Reading a minibinder interface on a Vibrio DinB family protein

The binder covers a helical surface of its target, a DinB family protein from Vibrio, where aromatic and aliphatic side chains lie among polar and charged ones. All structures and outcomes here are computed predictions, untested by experiment.

Target sequence: MQSLLKVFEYKFWSDTRLLEAIGALDKESSLYAFCCQQLNHMVIVEELFQSRLLDQSPPHKETNTLSVPNFEELEQRLISSNSWYLKQVQSTATDALSSDVNFVFADGKQGSMTIYEIFFHISNHATYHRSAIGHRIEYEGFVRPADTYSLYIHVAEPERRTKS

Starting binder, 89 residues: VDEELKELVESEKFKRVAEIYGSPATRKRFIKFFLEKFKNDKEIREMLKSLTPRQLALLYFAFLGDGEKNEEKFAEYVKSEEFKKYLGL

Modelled complex:
């Protein structure tokens, strides 16, 4: 339980660093367009799973869209999503994590995942897409935004590196 | 002006959390929010003073996600038992 909370603290920290890096890019560049398309997909997936956890109608028909919202909207939605998931992880009882959530995927097919599996998926999915964005940023000659769980721990809890 | 609260939210502990998790702009808005909404609120000042760096990071995350959207509603949340549970208090 504490480990899952730290994973989402890490996600929030790393997503924020990613948003800062994308916001500094040339708005006219193909790199910026790529990053915003990836952000759009990340946000949509997180909002779809939020609706499933809340047992509400899905807010999106697909996991990505041809029309991409502006960066300011994507940034606000990703920050809001991170805040929401962090609160959900903190407030979910350990014995509730194994409960099944049933839903319909965007392709119309059935889905069933435990609450734990959904939380893991959200963290894992974000890391997957942040890695793709970070790689592309670095490949284009820019500084890759801060990421990885162990780096987060070094930054957030530096005393772990000086004990004993 | 609440000088005790100002000194607290501008302290090194609060500054470090803002440097890790936020930006100069978000730090400024965070400070302004607390100075405006909790002026002379002894209970909130003592709670803020007691927070570990991790608990302060959780507060900062909640401010970024919800506080900037609706400061009045977030101020009520900060006073709530739900918020204390969120921080692990």
């Amino acid at each position: 339980m504490q480990s899952l909370l730290k994973v989402f603290e890490y996600k929030f920290w790393s997503d924020t660093r990613l948003l800062e890096a994308i916001g500094a890019l040339d708005k006219e560049s193909s790199l910026y367009a790529f990053c915003c398309q990836q952000l759009n997909h990340m946000v949509i997936v997180e909002e779809l799973f939020q609706s499933r956890l809340l047992d509400q109608s899905p807010p999106h028909k697909e996991t990505n869209t041809l029309s991409v919202p502006n960066f300011e909207e994507l940034e606000q939605r990703l920050i809001s999503s991170n805040s929401w998931y962090l609160k959900q992880v903190q407030s979910t009882a350990t014995d509730a994590l194994s409960s099944d959530v049933n839903f319909v995927f965007a392709d119309g097919k059935q889905g069933s995942m435990t609450i734990y599996e959904i939380f893991f998926h959200i963290s894992n999915h974000a890391t997957y897409h942040r890695s793709a964005i970070g790689h592309r940023i670095e490949y284009e000659g820019f500084v890759r935004p801060a990421d990885t769980y162990s780096l987060y721990i070094h930054v957030a809890e530096p005393e772990r590196r000086t004990k004993s | 002006v609440d000088e005790e609260l100002k000194e607290l939210v501008e302290s090194e502990k609060f500054k470090r959390v803002a440097e890790i998790y936020g930006s100069p702009a978000t730090r400024k808005r965070f400070i302004k929010f607390f100075l405006e909404k909790f002026k002379n609120d002894k209970e909130i000042r003592e709670m803020l003073k007691s927070l570990t760096p991790r608990q302060l990071a959780l507060l900062y995350f909640a401010f970024l996600g919800d506080g900037e959207k609706n400061e009045e509603k977030f101020a009520e949340y900060v006073k709530s038992e739900e918020f204390k549970k969120y921080l692990g208090l």

Each candidate is built on and compared with the reference, the best design so far. Residues belong to the binder unless marked as the target's.

Problem: I20 touches target V155 and hydrogen-bonds through its backbone to target W13 and R17. R54 forms a salt bridge with target E9. Describe the change in predicted affinity resulting from I20->A + R54->I.

Solution: Predicted affinity falls, and no reliable pose emerges. Lost packing, the lost salt bridge, or both could be responsible.

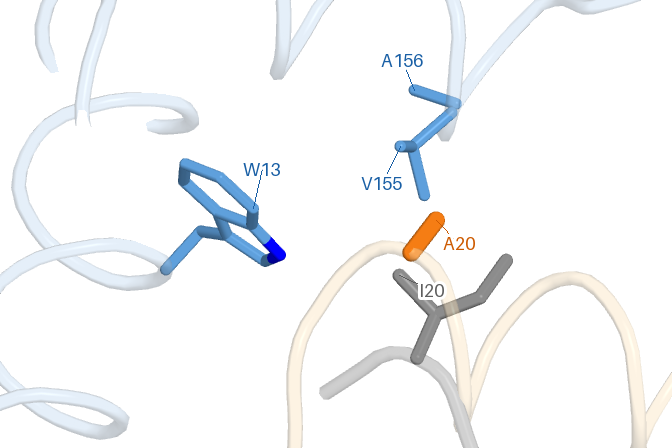
I20->A near target W13, V155 and A156, with the old side chain gray, the new one orange and target residues blue. Here and below, any dashes link polar atoms that lie close in one sampled model; the text counts only contacts that most of the models share.

Problem: F61 rests against target E9, F12 and L86, while G65 grazes target I79, S80 and S83. What is the net effect of F61->Y + G65->Q on predicted binding?

Solution: A net loss is predicted, with the placement uncertain. Both substitutions add polar bulk, which may crowd the interface.

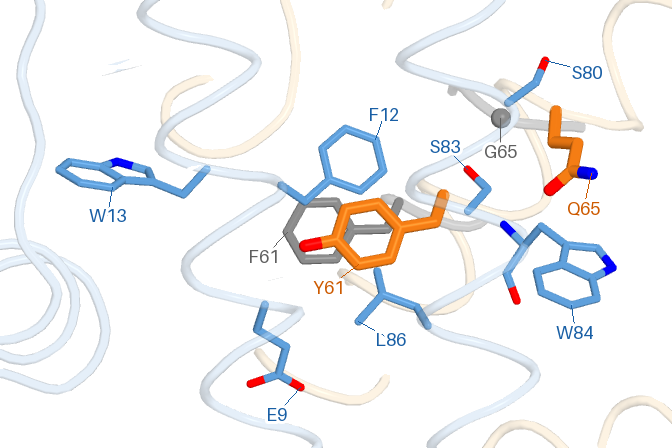
F61->Y + G65->Q among target E9, F12, W13, S80, S83, W84 and L86.

Problem: L58 lies against target L86. Is the L58->N variant expected to hold the target more tightly?

Solution: Seemingly not; its predicted grip stays similar. The pose is uncertain, but this leucine appears to contribute little. The starting design remains the reference.

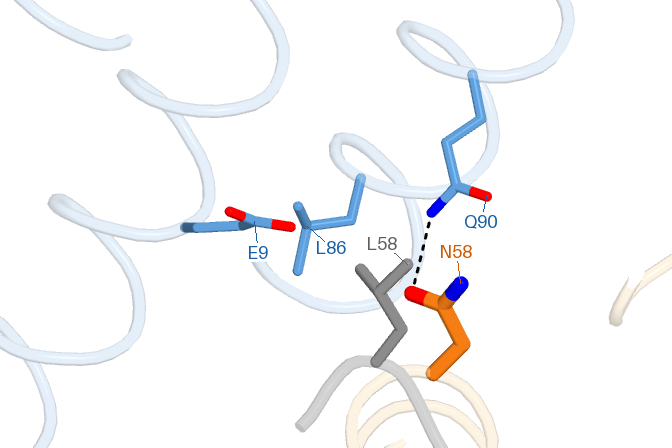
L58->N near target E9, L86 and Q90.

Problem: K85 only brushes target Q90. How does predicted affinity respond to K85->S?

Solution: Predicted affinity holds steady, without a dependable pose, and the substitution is left behind. So marginal a contact probably offers little to lose.

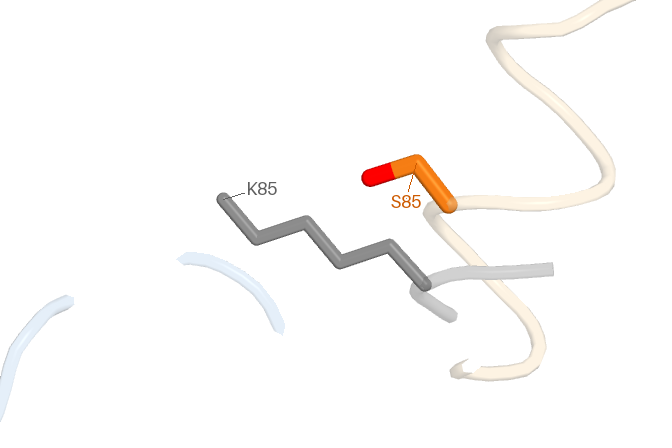
K85->S, with no target residue near enough to draw.

Problem: I20 sits by target W13, R17 and V155. What is the net effect of I20->E on predicted binding?

Solution: A net loss is predicted, and the placement is unresolved. Glutamate could in principle pair with target R17, but this spot likely prefers a hydrophobic side chain.

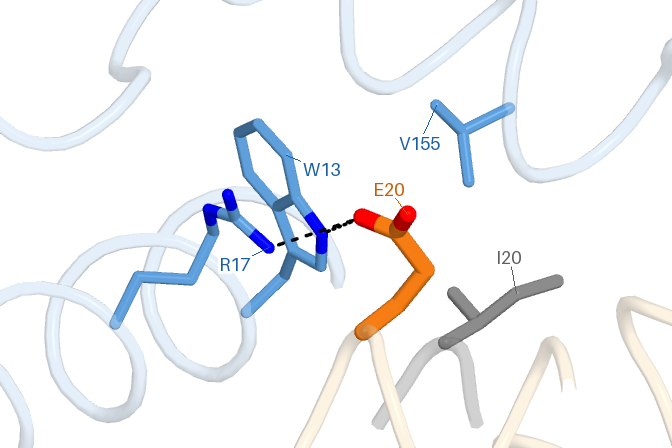
I20->E near target W13, R17 and V155.

Problem: R54 pairs with target E9 but lies near the like charge of target K6. Is the R54->M variant expected to hold on more tightly?

Solution: Seemingly not; its predicted grip loosens, with no trustworthy pose. A neutral side chain can form no salt bridge, which may outweigh relief from repulsion.

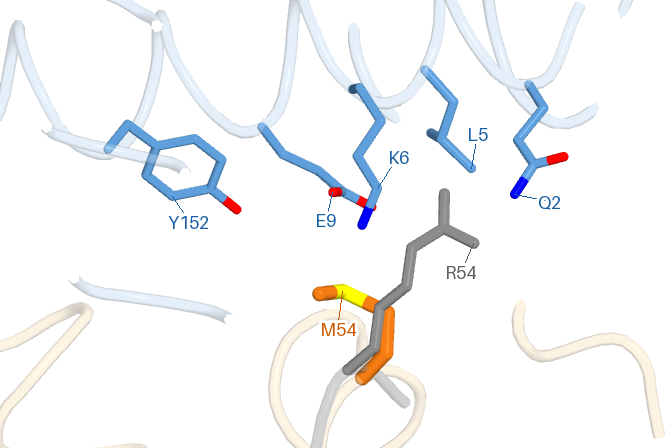
R54->M near target Q2, L5, K6, E9 and Y152.

Problem: K69 grazes target Q76 and S80, and L87 grazes target Q90. Describe the change in predicted affinity resulting from K69->D + L87->S.

Solution: Predicted affinity falls, and the pose is unsettled. Such faint original contacts do not explain the decline.

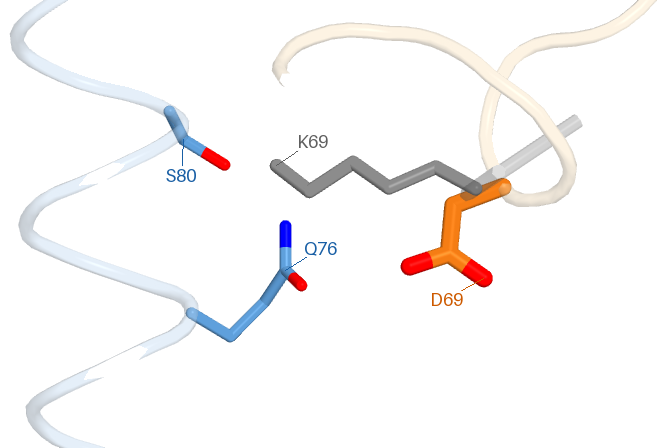
K69->D near target Q76 and S80.

Problem: F61 meets target E9, F12 and L86. What is the net effect of F61->M on predicted binding?

Solution: A net gain is predicted, and this becomes the reference. M61 keeps target F12 and L86. L64 now packs against target F12, R54 against target L5, and the G65 backbone bonds to target S80. L58 loses its packing, and I20 its bond to target W13. Flexible methionine may let the helix settle better than a rigid ring does.

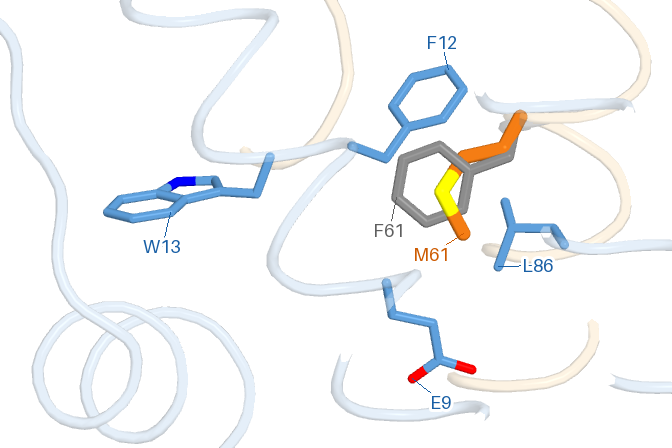
F61->M among target E9, F12, W13 and L86.

Problem: Y21 packs against target W13 and Y152 and hydrogen-bonds to the latter. L58 now just skims target L5, E9 and L86. Is Y21->F + L58->T expected to tighten the hold?

Solution: Seemingly not; the predicted grip loosens. F21 keeps the packing without the hydrogen bond, T58 makes no lasting contact, and R54 and Y77 lose packing. The missing hydroxyl is a plausible cause, though it is not tested alone.

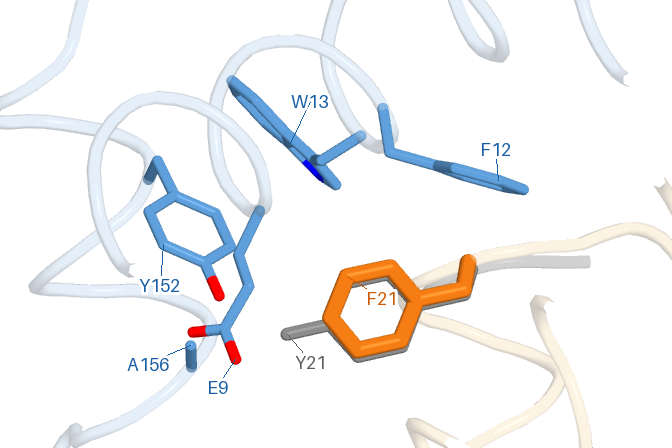
Y21->F near target E9, F12, W13, Y152 and A156.

Problem: T26 has no consistent target contact. Describe the change in predicted affinity resulting from T26->M.

Solution: Predicted affinity rises, and M26 joins the reference. It reaches target T16, while Y21 gains target F12, S23 gains target E20, and R54 leaves target L5. The longer side chain probably extends the packed surface.

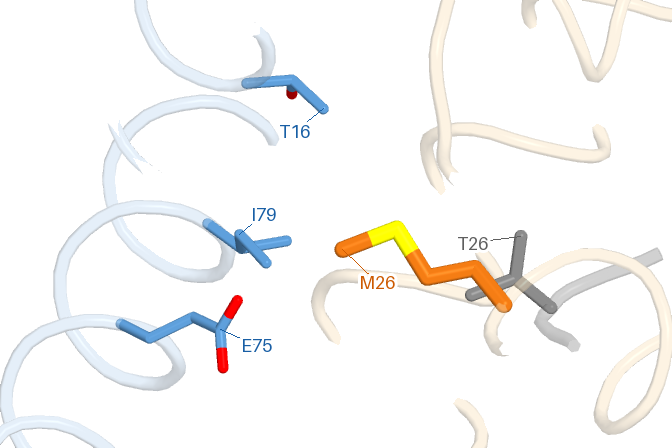
T26->M near target T16, E75 and I79.

Problem: A62 brushes target S83 and K87, and K69 now hydrogen-bonds to target S80. What is the net effect of A62->S + K69->V on predicted binding?

Solution: A net gain is predicted, and both are kept. S62 remains peripheral, while V69 packs against target Q76. S23 leaves target E20, and a G65 backbone bond to target Q76 disappears. Valine's packing may help, but the credit cannot be divided.

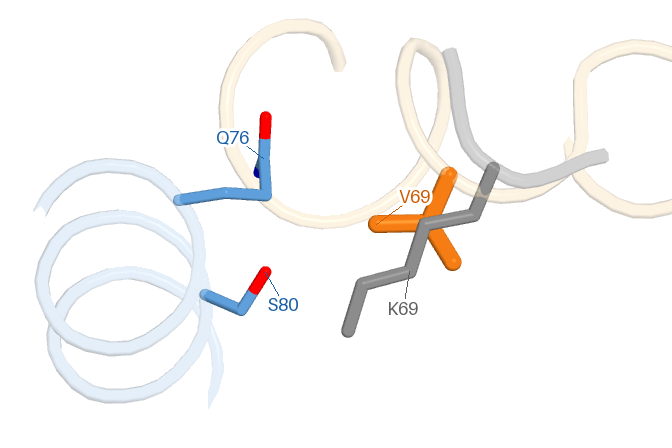
K69->V near target Q76 and S80.

Problem: D66 hydrogen-bonds to target S83 and forms a salt bridge with target K87. Is the D66->W variant expected to hold on more tightly?

Solution: Seemingly not; its predicted grip loosens. W66 merely grazes target S83, and Y21 loses target W13. E82 picks up target K87 and the G65 backbone bonds to target Q76, apparently too little to replace aspartate's polar contacts.

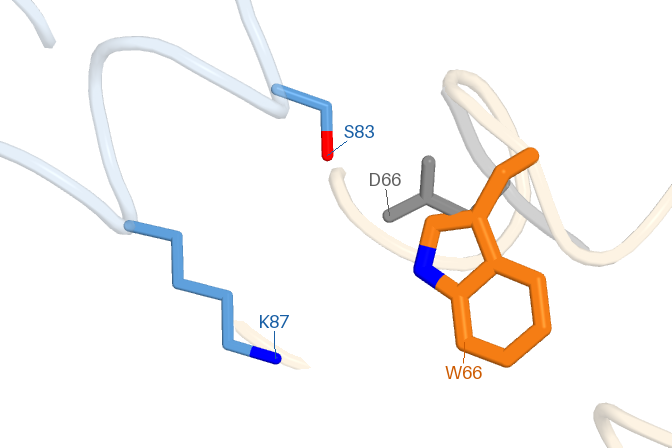
D66->W near target S83 and K87.

Problem: R54 pairs with target E9, and E68 lightly touches target Q76. Describe the change in predicted affinity resulting from R54->E + E68->M.

Solution: Predicted affinity rises, and both enter the reference. E54 forms a salt bridge with target K6 and packs against target E9 despite their like charges. M68 stays marginal. With both charges on offer, position 54 can switch partners, which may explain the gain, though neither substitution is isolated.

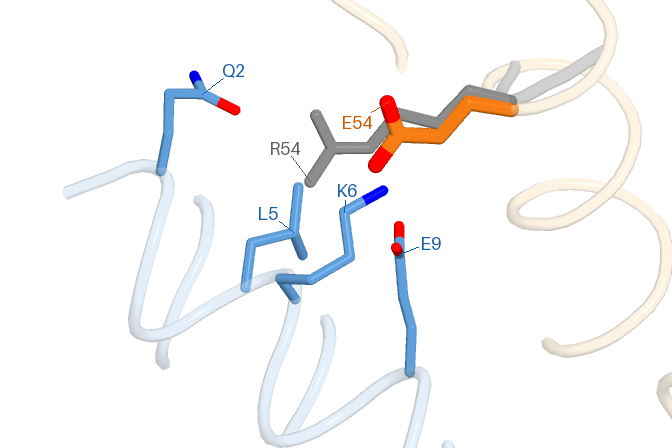
R54->E near target Q2, L5, K6 and E9.

Problem: E71 makes no lasting target contact. What is the net effect of E71->P on predicted binding?

Solution: No net effect is predicted, so the reference stands. P71 also stays clear of the target. E54 loses its packing on target E9 and D66 its bond to target S83, at little apparent cost.

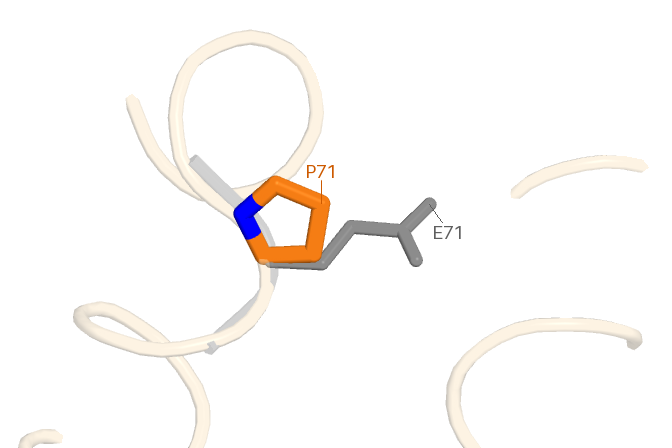
E71->P, with no target residue near enough to draw.

Problem: R16 now only skims target V155 and P158, and V78 has no regular target contact. Is R16->F + V78->I expected to tighten the hold?

Solution: Seemingly not; the predicted grip stays similar, and neither is kept. F16 packs against target P158, while I78 remains out of contact. Packing at this edge may add little.

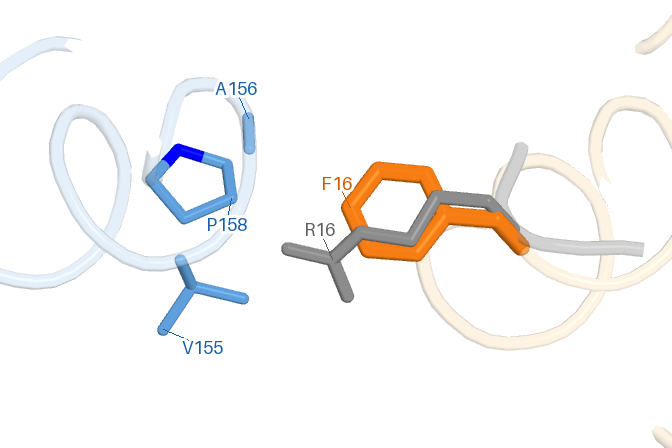
R16->F near target V155, A156 and P158.

Problem: Y77 lies against target K87. Describe the change in predicted affinity resulting from Y77->K.

Solution: Predicted affinity falls sharply, and no reliable pose remains. The likely reason is that a ring cradling the target lysine gives way to a repelling positive charge. The binder's own fold may also suffer.

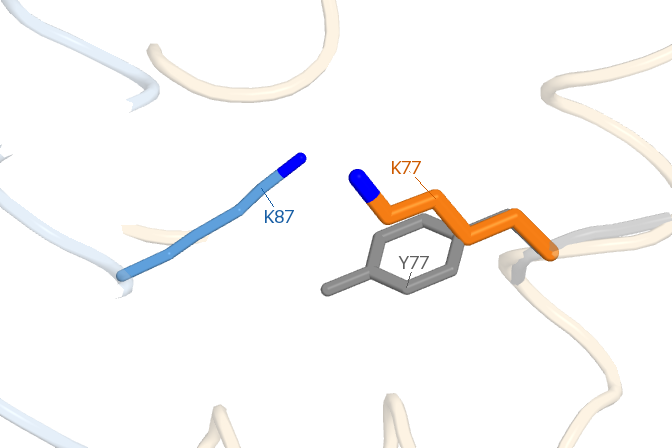
Y77->K near target K87, laid onto the reference's pose.

Problem: L64 packs against target F12, with a backbone bond to target Q76. D66 engages target S83 and K87. What is the net effect of L64->G + D66->T on predicted binding?

Solution: A large net loss is predicted, with no dependable placement. Glycine removes hydrophobic bulk and may weaken the helix, while threonine cannot form a salt bridge. Either could contribute.

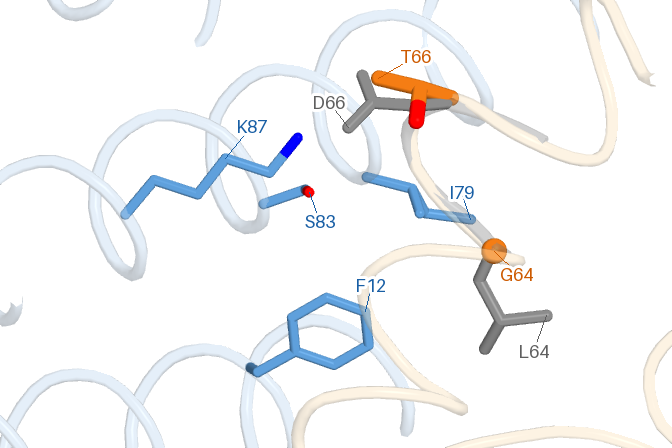
L64->G + D66->T near target F12, I79, S83 and K87, laid onto the reference's pose.

Problem: E19 just brushes target R17. Is the E19->D variant expected to hold on more tightly?

Solution: Seemingly not; its predicted grip stays similar, and the reference stands. D19 keeps the charge and the faint contact, which probably explains the tie, although the G22 backbone gains a bond to target R17.

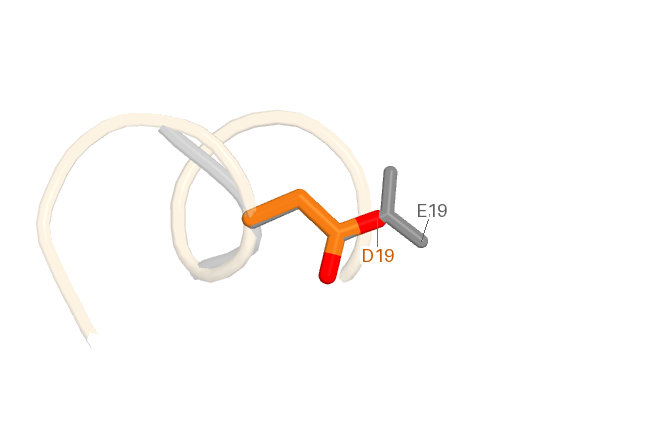
E19->D, with no target residue near enough to draw.

The best design carries T26->M + R54->E + F61->M + A62->S + E68->M + K69->V. It is predicted to bind far better than the start, with a confidently modelled interface.

Final binder: VDEELKELVESEKFKRVAEIYGSPAMRKRFIKFFLEKFKNDKEIREMLKSLTPEQLALLYMSFLGDGMVNEEKFAEYVKSEEFKKYLGL

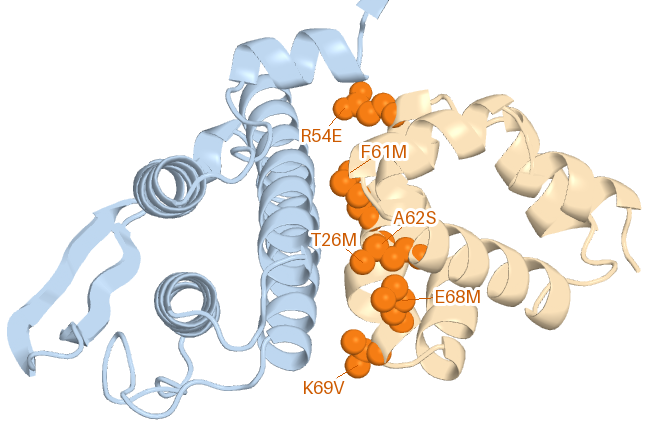
The final complex, with the target pale blue, the binder pale orange and side chains that differ from the start as orange spheres.

The predictions favor a hydrophobic center: flexible M61 against target F12 and L86, L64 against target F12, and I20 against target W13 and A156. Y21 adds a ring against target F12, W13 and Y152, with a hydroxyl for Y152. Methionine is also favored at 26, although its contact with target T16 is not among the main ones in the final model.

Around that center, they favor an acid at 66 for target S83 and K87, and the rings of Y77 and Y86 against target K87, with Y86 also reaching target Q90. G65 bonds to target S80 through its backbone. E54 facing target K6 and V69 against target Q76 are favored too, each only as part of a pair.

The predictions argue against a charge at 20, a neutral hydrophobe at 54, tryptophan at 66 and lysine at 77. On the evidence of paired substitutions, they also discourage stripping the side chain at 64, dropping the hydroxyl at 21, and adding polar bulk at 61 and 65.